# Reading a minibinder's interface with a copper chaperone

The target is a copper chaperone from Gammaproteobacteria.

Target sequence: MEFRIRLASATPDVAAINDVLQSVDATAFVDIDPVDHSLRVTAWLEGADITSLLTNSGYSVREIKQLPSICCGGCGG

Starting minibinder sequence: SREEYEAMVEEMYRRHVEEFERVLEEVGKKSPEMAREFRDHFERIYERARAGTLMIRPADKAMAALIAKMKAWVAAN

Computed backbone of the complex, before any changes:
Amino acid sequence: MEFRIRLASATPDVAAINDVLQSVDATAFVDIDPVDHSLRVTAWLEGADITSLLTNSGYSVREIKQLPSICCGGCGG
Amino acid sequence: SREEYEAMVEEMYRRHVEEFERVLEEVGKKSPEMAREFRDHFERIYERARAGTLMIRPADKAMAALIAKMKAWVAAN
């Protein structure tokens, strides 16, 4: 699963966030979009779990959205 | 340099891809949908690591963990 997350912070510490998520889901990988500075999280976690981990790390989550993987146009009408 | 970084990412990918494909074939025999999910995750790690900087160590850890997760899934199913 992949999520896009908007934080109140403009400059989150991506390496620290990656470490936090990987401590819960070792397969997790976090990157920041250089254009809009949103976080992109690839993990086997629920959005609620990711939100809790970020909040506990001191970030205010403004928005979380689950991104479609490779299903593009075949998901019903 | 950018070229050196990308070469390091390609080598990391090459080290993992043979075992990944071998285990993925076993996953696909039991569940083509799960195989697609695991491949999507592996490819996302690679794409993000290649496009970024200083991401080799977290990507290497995530790829190794994903292969281990796939092996555990195969053993359980």
């Amino acid at each position: 699963m992949e999520f896009r997350i908007r934080l109140a912070s403009a400059t989150p510490d991506v390496a620290a966030i990656n470490d936090v998520l990987q401590s819960v889901d070792a397969t997790a990988f976090v990157d920041i979009d250089p254009v809009d500075h949103s976080l992109r999280v690839t993990a086997w976690l629920e959005g609620a779990d990711i939100t809790s981990l970020l909040t506990n790390s001191g970030y205010s989550v403004r928005e979380i959205k689950q991104l479609p993987s490779i299903c593009c146009g075949g998901c019903g009408g | 340099s950018r070229e050196e970084y990308e070469a390091m990412v390609e080598e990391m990918y090459r080290r993992h891809v043979e075992e990944f494909e071998r285990v993925l074939e076993e996953v696909g025999k039991k569940s083509p949908e799960m195989a697609r999910e695991f491949r999507d995750h592996f490819e996302r790690i690679y794409e993000r690591a290649r496009a970024g900087t200083l991401m080799i160590r977290p990507a290497d850890k995530a790829m190794a963990a994903l292969i281990a997760k796939m092996k555990a899934w195969v053993a359980a199913n």

Every structure and outcome here is a computed prediction, with nothing measured in a lab.

## Helices 2 and 3 against the target's strands and loops

Does the binder hold the target more tightly with R to S at position 48? Seemingly not; its predicted grip is looser than that of the starting design, which is the reference until a variant outranks it. On binder helix 2, R48 forms a salt bridge with target E2 and lies against target F29, D31 and the like-charged R40. Serine keeps only the F29 contact, and the binder shifts on the target. A short, neutral side chain cannot replace the salt bridge, which may explain the loss.

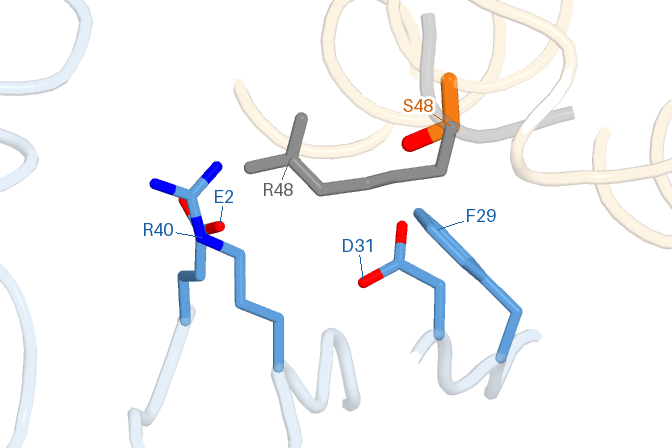
R to S at position 48, with the old side chain gray, the new one orange, and target E2, F29, D31 and R40 blue. Throughout, dashed lines are the polar contacts of just the one model drawn; the description keeps to bonds found in a majority of the models.

What does R to Y at position 44 do to the interaction? It loosens the modelled interaction greatly. Binder R44, a helical turn from R48, also pairs with target E2 and rests against target T42. The variant cannot be placed reliably, so tyrosine's contacts are unknown. A rigid, uncharged ring is plausibly a poor substitute for a flexible, positive side chain beside a glutamate.

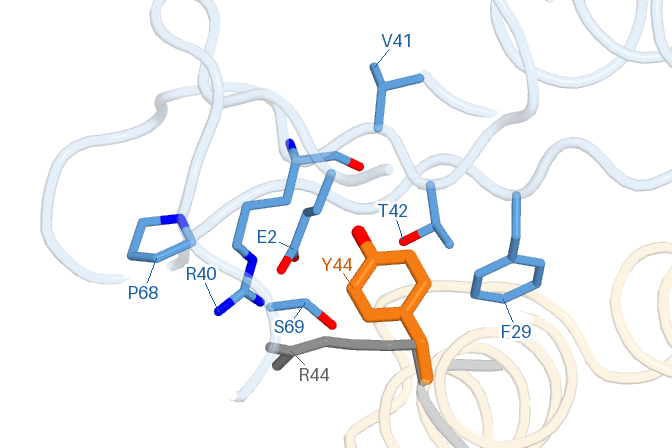
R to Y at position 44, laid onto the reference pose near target E2, F29, R40 and T42.

Does binding survive A to L at position 65 intact? No, it is predicted to weaken sharply. A65, on binder helix 3, sits against target loop residues A26 and T27. With leucine, no dependable arrangement of the complex emerges. The helix may approach this loop too closely to fit much more than a methyl group.

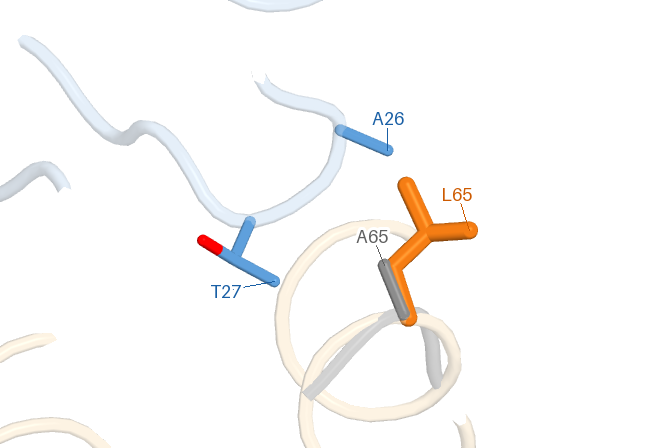
A to L at position 65, laid onto the reference pose beside target A26 and T27.

Is I to R at position 45 a help, a hindrance, or neither? Neither, really, by prediction, so the reference stays. I45 on binder helix 2 touches target F29; arginine keeps that contact and adds a hydrogen bond to the backbone of target T27. Elsewhere, binder R48 gains a salt bridge with target D31, while binder H41 loses its hydrogen bond to target W44. The gains and losses may roughly cancel.

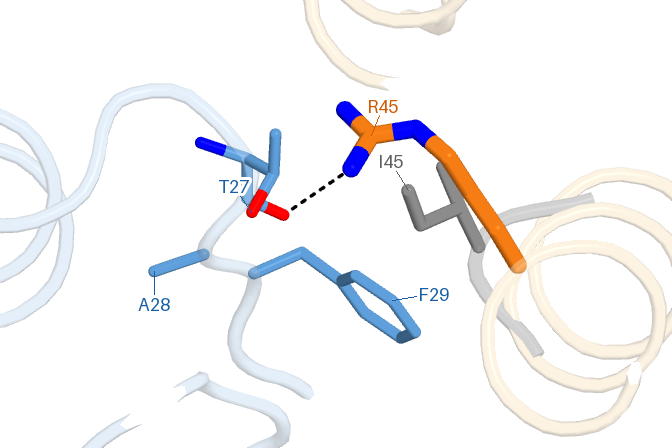
I to R at position 45, with target T27, A28 and F29.

Might R to Y at position 48 make this a weaker binder? Yes, a weaker one in the prediction. Tyrosine still lies against target F29 and D31, but gives up arginine's contact with target R40 and its salt bridge to target E2. Bulk alone apparently does not make up for the missing charge.

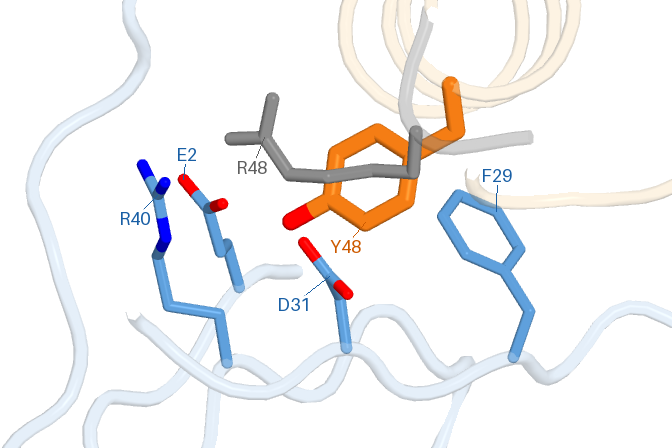
R to Y at position 48, with target E2, F29, D31 and R40.

Does R to A at position 48 give a tighter hold? Seemingly not; the computed grip loosens, and the starting design remains the reference. Like serine, alanine reaches only target F29, and the backbone of binder P58 again loses its hydrogen bond to target Q22. Small, polar and aromatic replacements all forfeit the bridge to target E2, making that a likely common cause.

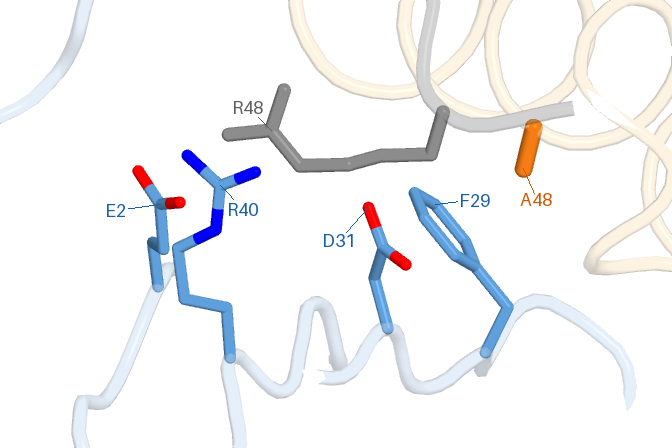
R to A at position 48, with target E2, F29, D31 and R40.

## The binder's flank, where helix 1 leads into helix 2

What effect does K to R at position 29 have on the interaction? It tightens the predicted interaction, and this variant becomes the reference. Neither side chain makes a lasting target contact from this spot on binder helix 1. The differences lie elsewhere: target D31 gains a salt bridge from binder R48 and a hydrogen bond from binder T53. Binder R44 meets target F29 as binder M55 and A59 leave it, and the backbone bond from binder P58 to target Q22 disappears. Better engagement of D31 may help, though the contacts do not show how the mutation brings it about.

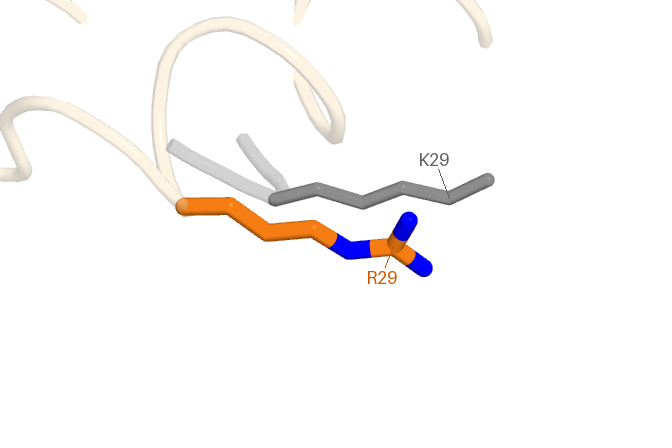
K to R at position 29, with no target residue close enough to be drawn.

Does binding come through E to H at position 33 intact? Yes, and it is predicted to improve, so the new reference carries both R29 and H33. Position 33, on binder helix 2, has no stable contact with the target before or after, although binder H41 now touches target F29. Removing a negative charge could alter the local electrostatics, but the contacts offer no clear explanation.

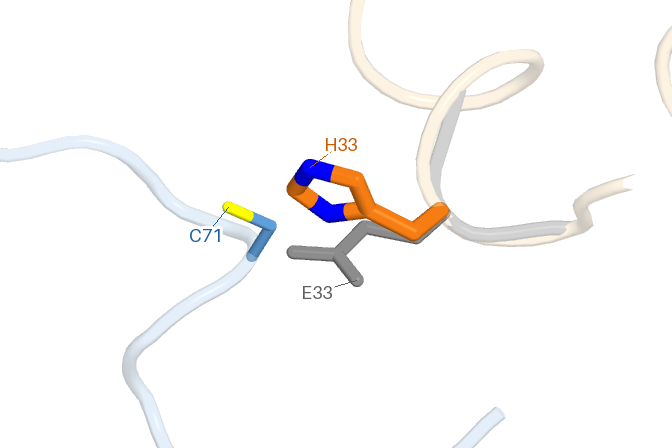
E to H at position 33 near target C71, with the old binder laid onto the new pose.

## The surface around target F29 and D31

What is the verdict on L to D at position 54: help, hindrance, or neither? A large hindrance to predicted binding. In the reference, L54 in the binder's loop leans on target F29, whereas aspartate finds no steady partner. Binder H41 and R44 also leave that ring, and binder T53 loses its hydrogen bond to target D31. Binder R48, M55 and P58 move onto F29 without rescuing the design. A carboxylate probably suits this aromatic surface much less than a hydrophobic side chain does.

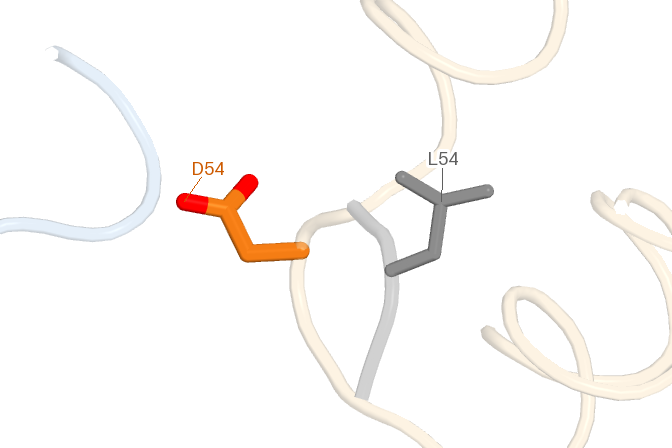
L to D at position 54, with the old binder laid onto the new pose and no target residue close enough to be drawn.

Would I to A at position 45 make this a weaker binder? Not weaker; stronger, in fact, by prediction, and A45 joins R29 and H33 in the reference. Alanine touches target F29 as isoleucine does, and no other contact changes, so the contacts leave the gain unexplained. A smaller side chain may let helix 2 settle more comfortably, though the earlier tolerance of arginine shows that a long one can fit.

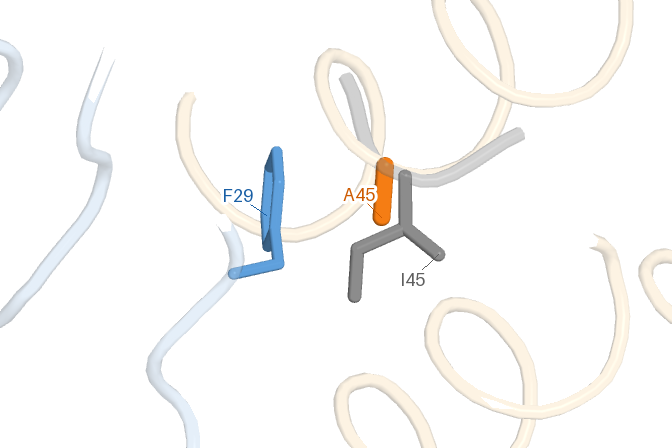
I to A at position 45, beside target F29.

On this reference, does R to A at position 48 tighten the hold? Seemingly not; the modelled grip loosens greatly. Binder R48 now forms salt bridges with both E2 and D31 of the target, while alanine only grazes target F29 and D31. The same mutation costs more here than in the starting design, perhaps because arginine now has an additional acidic partner.

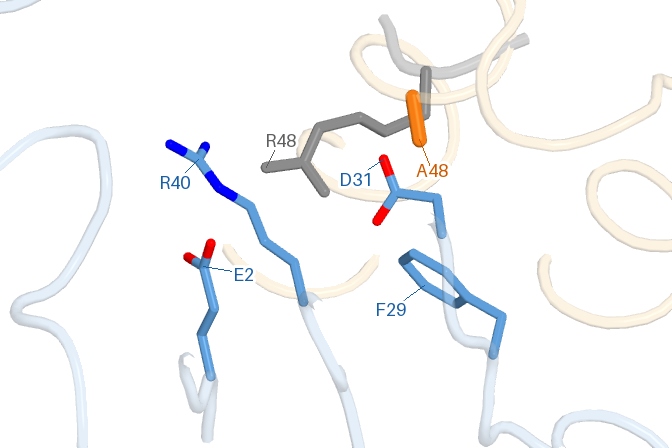
R to A at position 48, shown with target E2, F29, D31 and R40.

How does R to H at position 48 affect the interaction? It loosens the predicted interaction. Histidine reaches target F29, D31 and R40 and forms a hydrogen bond with D31, which may be why it suffers less than alanine. It is shorter than arginine and mostly neutral, however, and the salt bridges are gone.

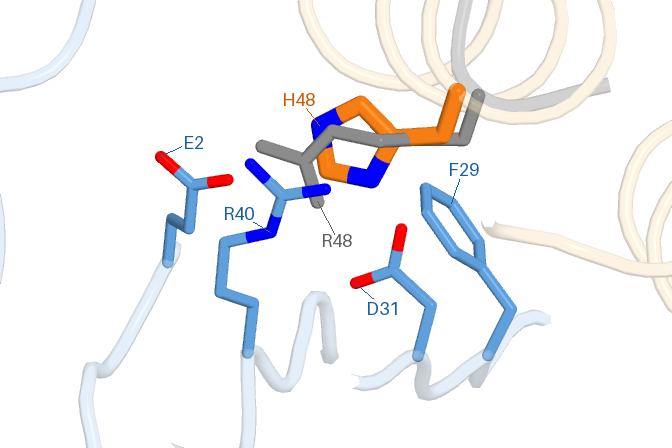
R to H at position 48, with target E2, F29, D31 and R40.

Does binding stay intact after A to L at position 62? No, computed binding falls steeply. In the reference, A62 on binder helix 3 touches target F29, and leucine does too. Yet binder A65 parts from target T27 and binder T53 from target P34. New contacts, including a salt bridge from binder K69 to target D25, do not compensate. The extra bulk probably changes how the helix sits.

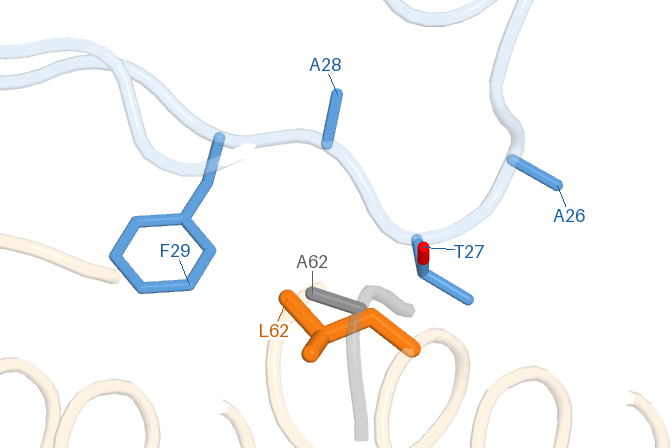
A to L at position 62, with target A26, T27, A28 and F29.

## Helix 2 beside target E2 and T42

Does R to P at position 44 help, hinder, or do neither? It hinders predicted binding severely. In the reference, binder R44 bridges to target E2, hydrogen-bonds to target T42 and lies against target F29. Proline touches only target F29 and I70, while binder E37 and D40 lose their contacts with target W44 and I70, respectively. Proline lacks a backbone amide hydrogen, so a disturbed helix may add to the loss of charge that it shares with tyrosine.

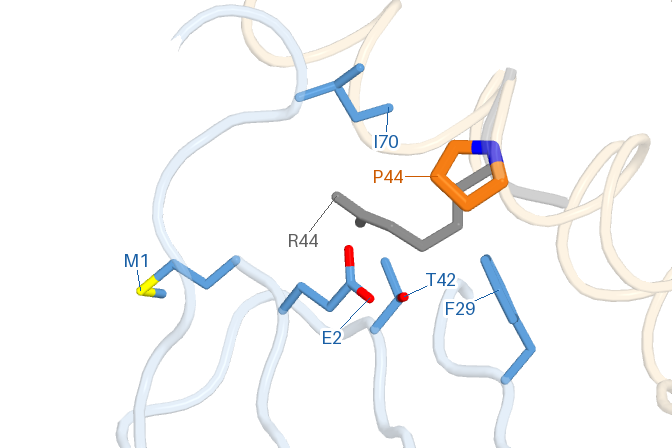
R to P at position 44, with target E2, F29, T42 and I70.

Might R to N at position 48 leave the binder weaker? Yes, much weaker in the prediction. Asparagine merely brushes target F29 and D31, with none of arginine's salt bridges. Binder T53 also leaves target P34, and binder A62 leaves target F29. Polarity without reach or positive charge appears insufficient here.

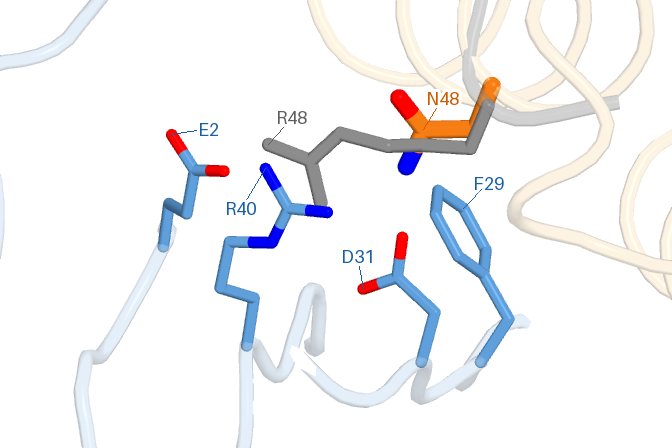
R to N at position 48, with target E2, F29, D31 and R40.

## The target's loops at T27 and W44

Does the binder grip more tightly with H to S at position 41? Seemingly not; its expected grip is far looser. H41 on binder helix 2 hydrogen-bonds to target W44 and the backbone of target T27, and nestles against target T27, F29 and T42. The serine variant has no trustworthy placement, so its contacts cannot be read. Serine is presumably too short to span the partners that the histidine ring joins.

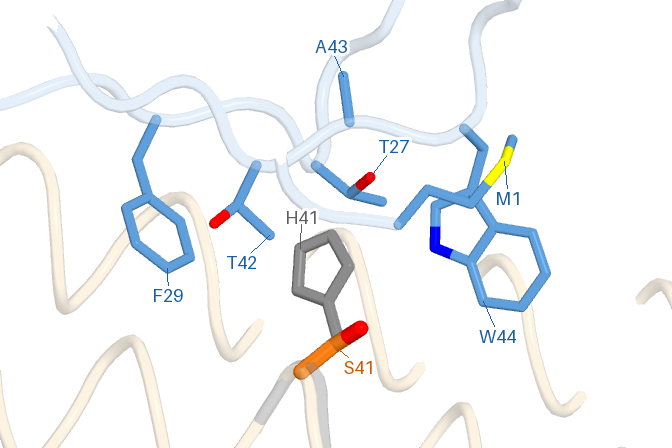
H to S at position 41, laid onto the reference pose among target T27, F29, T42 and W44.

What does K to L at position 69 do to the interaction? Nothing notable; the modelled interaction holds, and the reference keeps lysine. On binder helix 3, both side chains rest against target T27 and W44, and the variant adds packing between binder H41 and target W44. This suggests that lysine contributes through its hydrocarbon stem more than its charged tip.

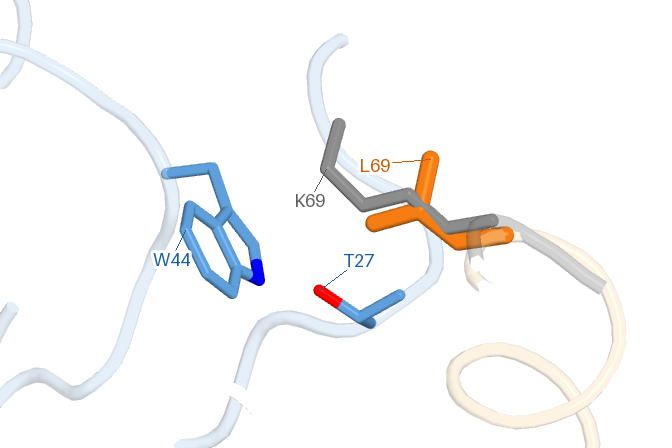
K to L at position 69, with target T27 and W44.

## The interface as a whole

The best design overall combines K to R at position 29, E to H at position 33 and I to A at position 45. It is predicted to bind far better than the starting design, and its interface is modelled with confidence.

Final minibinder sequence: SREEYEAMVEEMYRRHVEEFERVLEEVGRKSPHMAREFRDHFERAYERARAGTLMIRPADKAMAALIAKMKAWVAAN

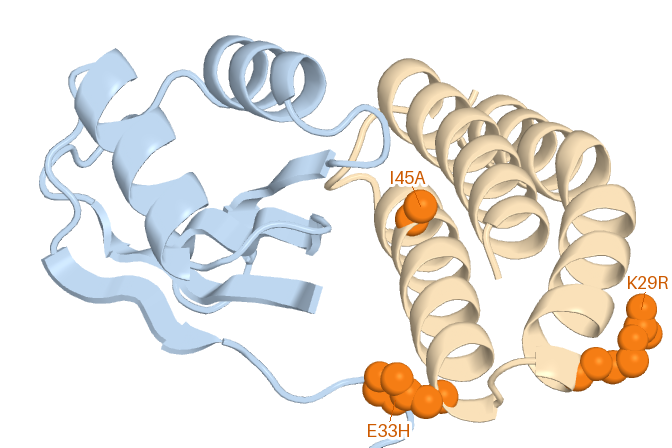
The whole final complex, with the target pale blue, the binder pale orange, and the side chains that differ from the start as orange spheres.

The predictions favor a binder whose helix 2 presents long, positive side chains to the acidic residues on the target's strands. Binder R44 pairs with target E2, and binder R48 with target E2 and D31, despite the nearby positive charge of target R40. Binder H41 supplies a ring that both packs and hydrogen-bonds between target T27 and W44. Every replacement tried at these three positions lowers predicted binding.

Around target F29 and the adjoining loop, the predictions favor nonpolar side chains of suitable size: leucine at binder position 54 and alanine at 45, 62 and 65. Binder position 69 accepts lysine or leucine. Arginine at binder position 29 and histidine at 33 are also preferred, although neither has a steady contact to explain why.

On this computed evidence, the changes to avoid in the binder are neutral replacements for R44 or R48, a proline within the contacting stretch of helix 2, a small side chain in place of H41, a negative charge at 54, and leucine-sized bulk at 62 or 65.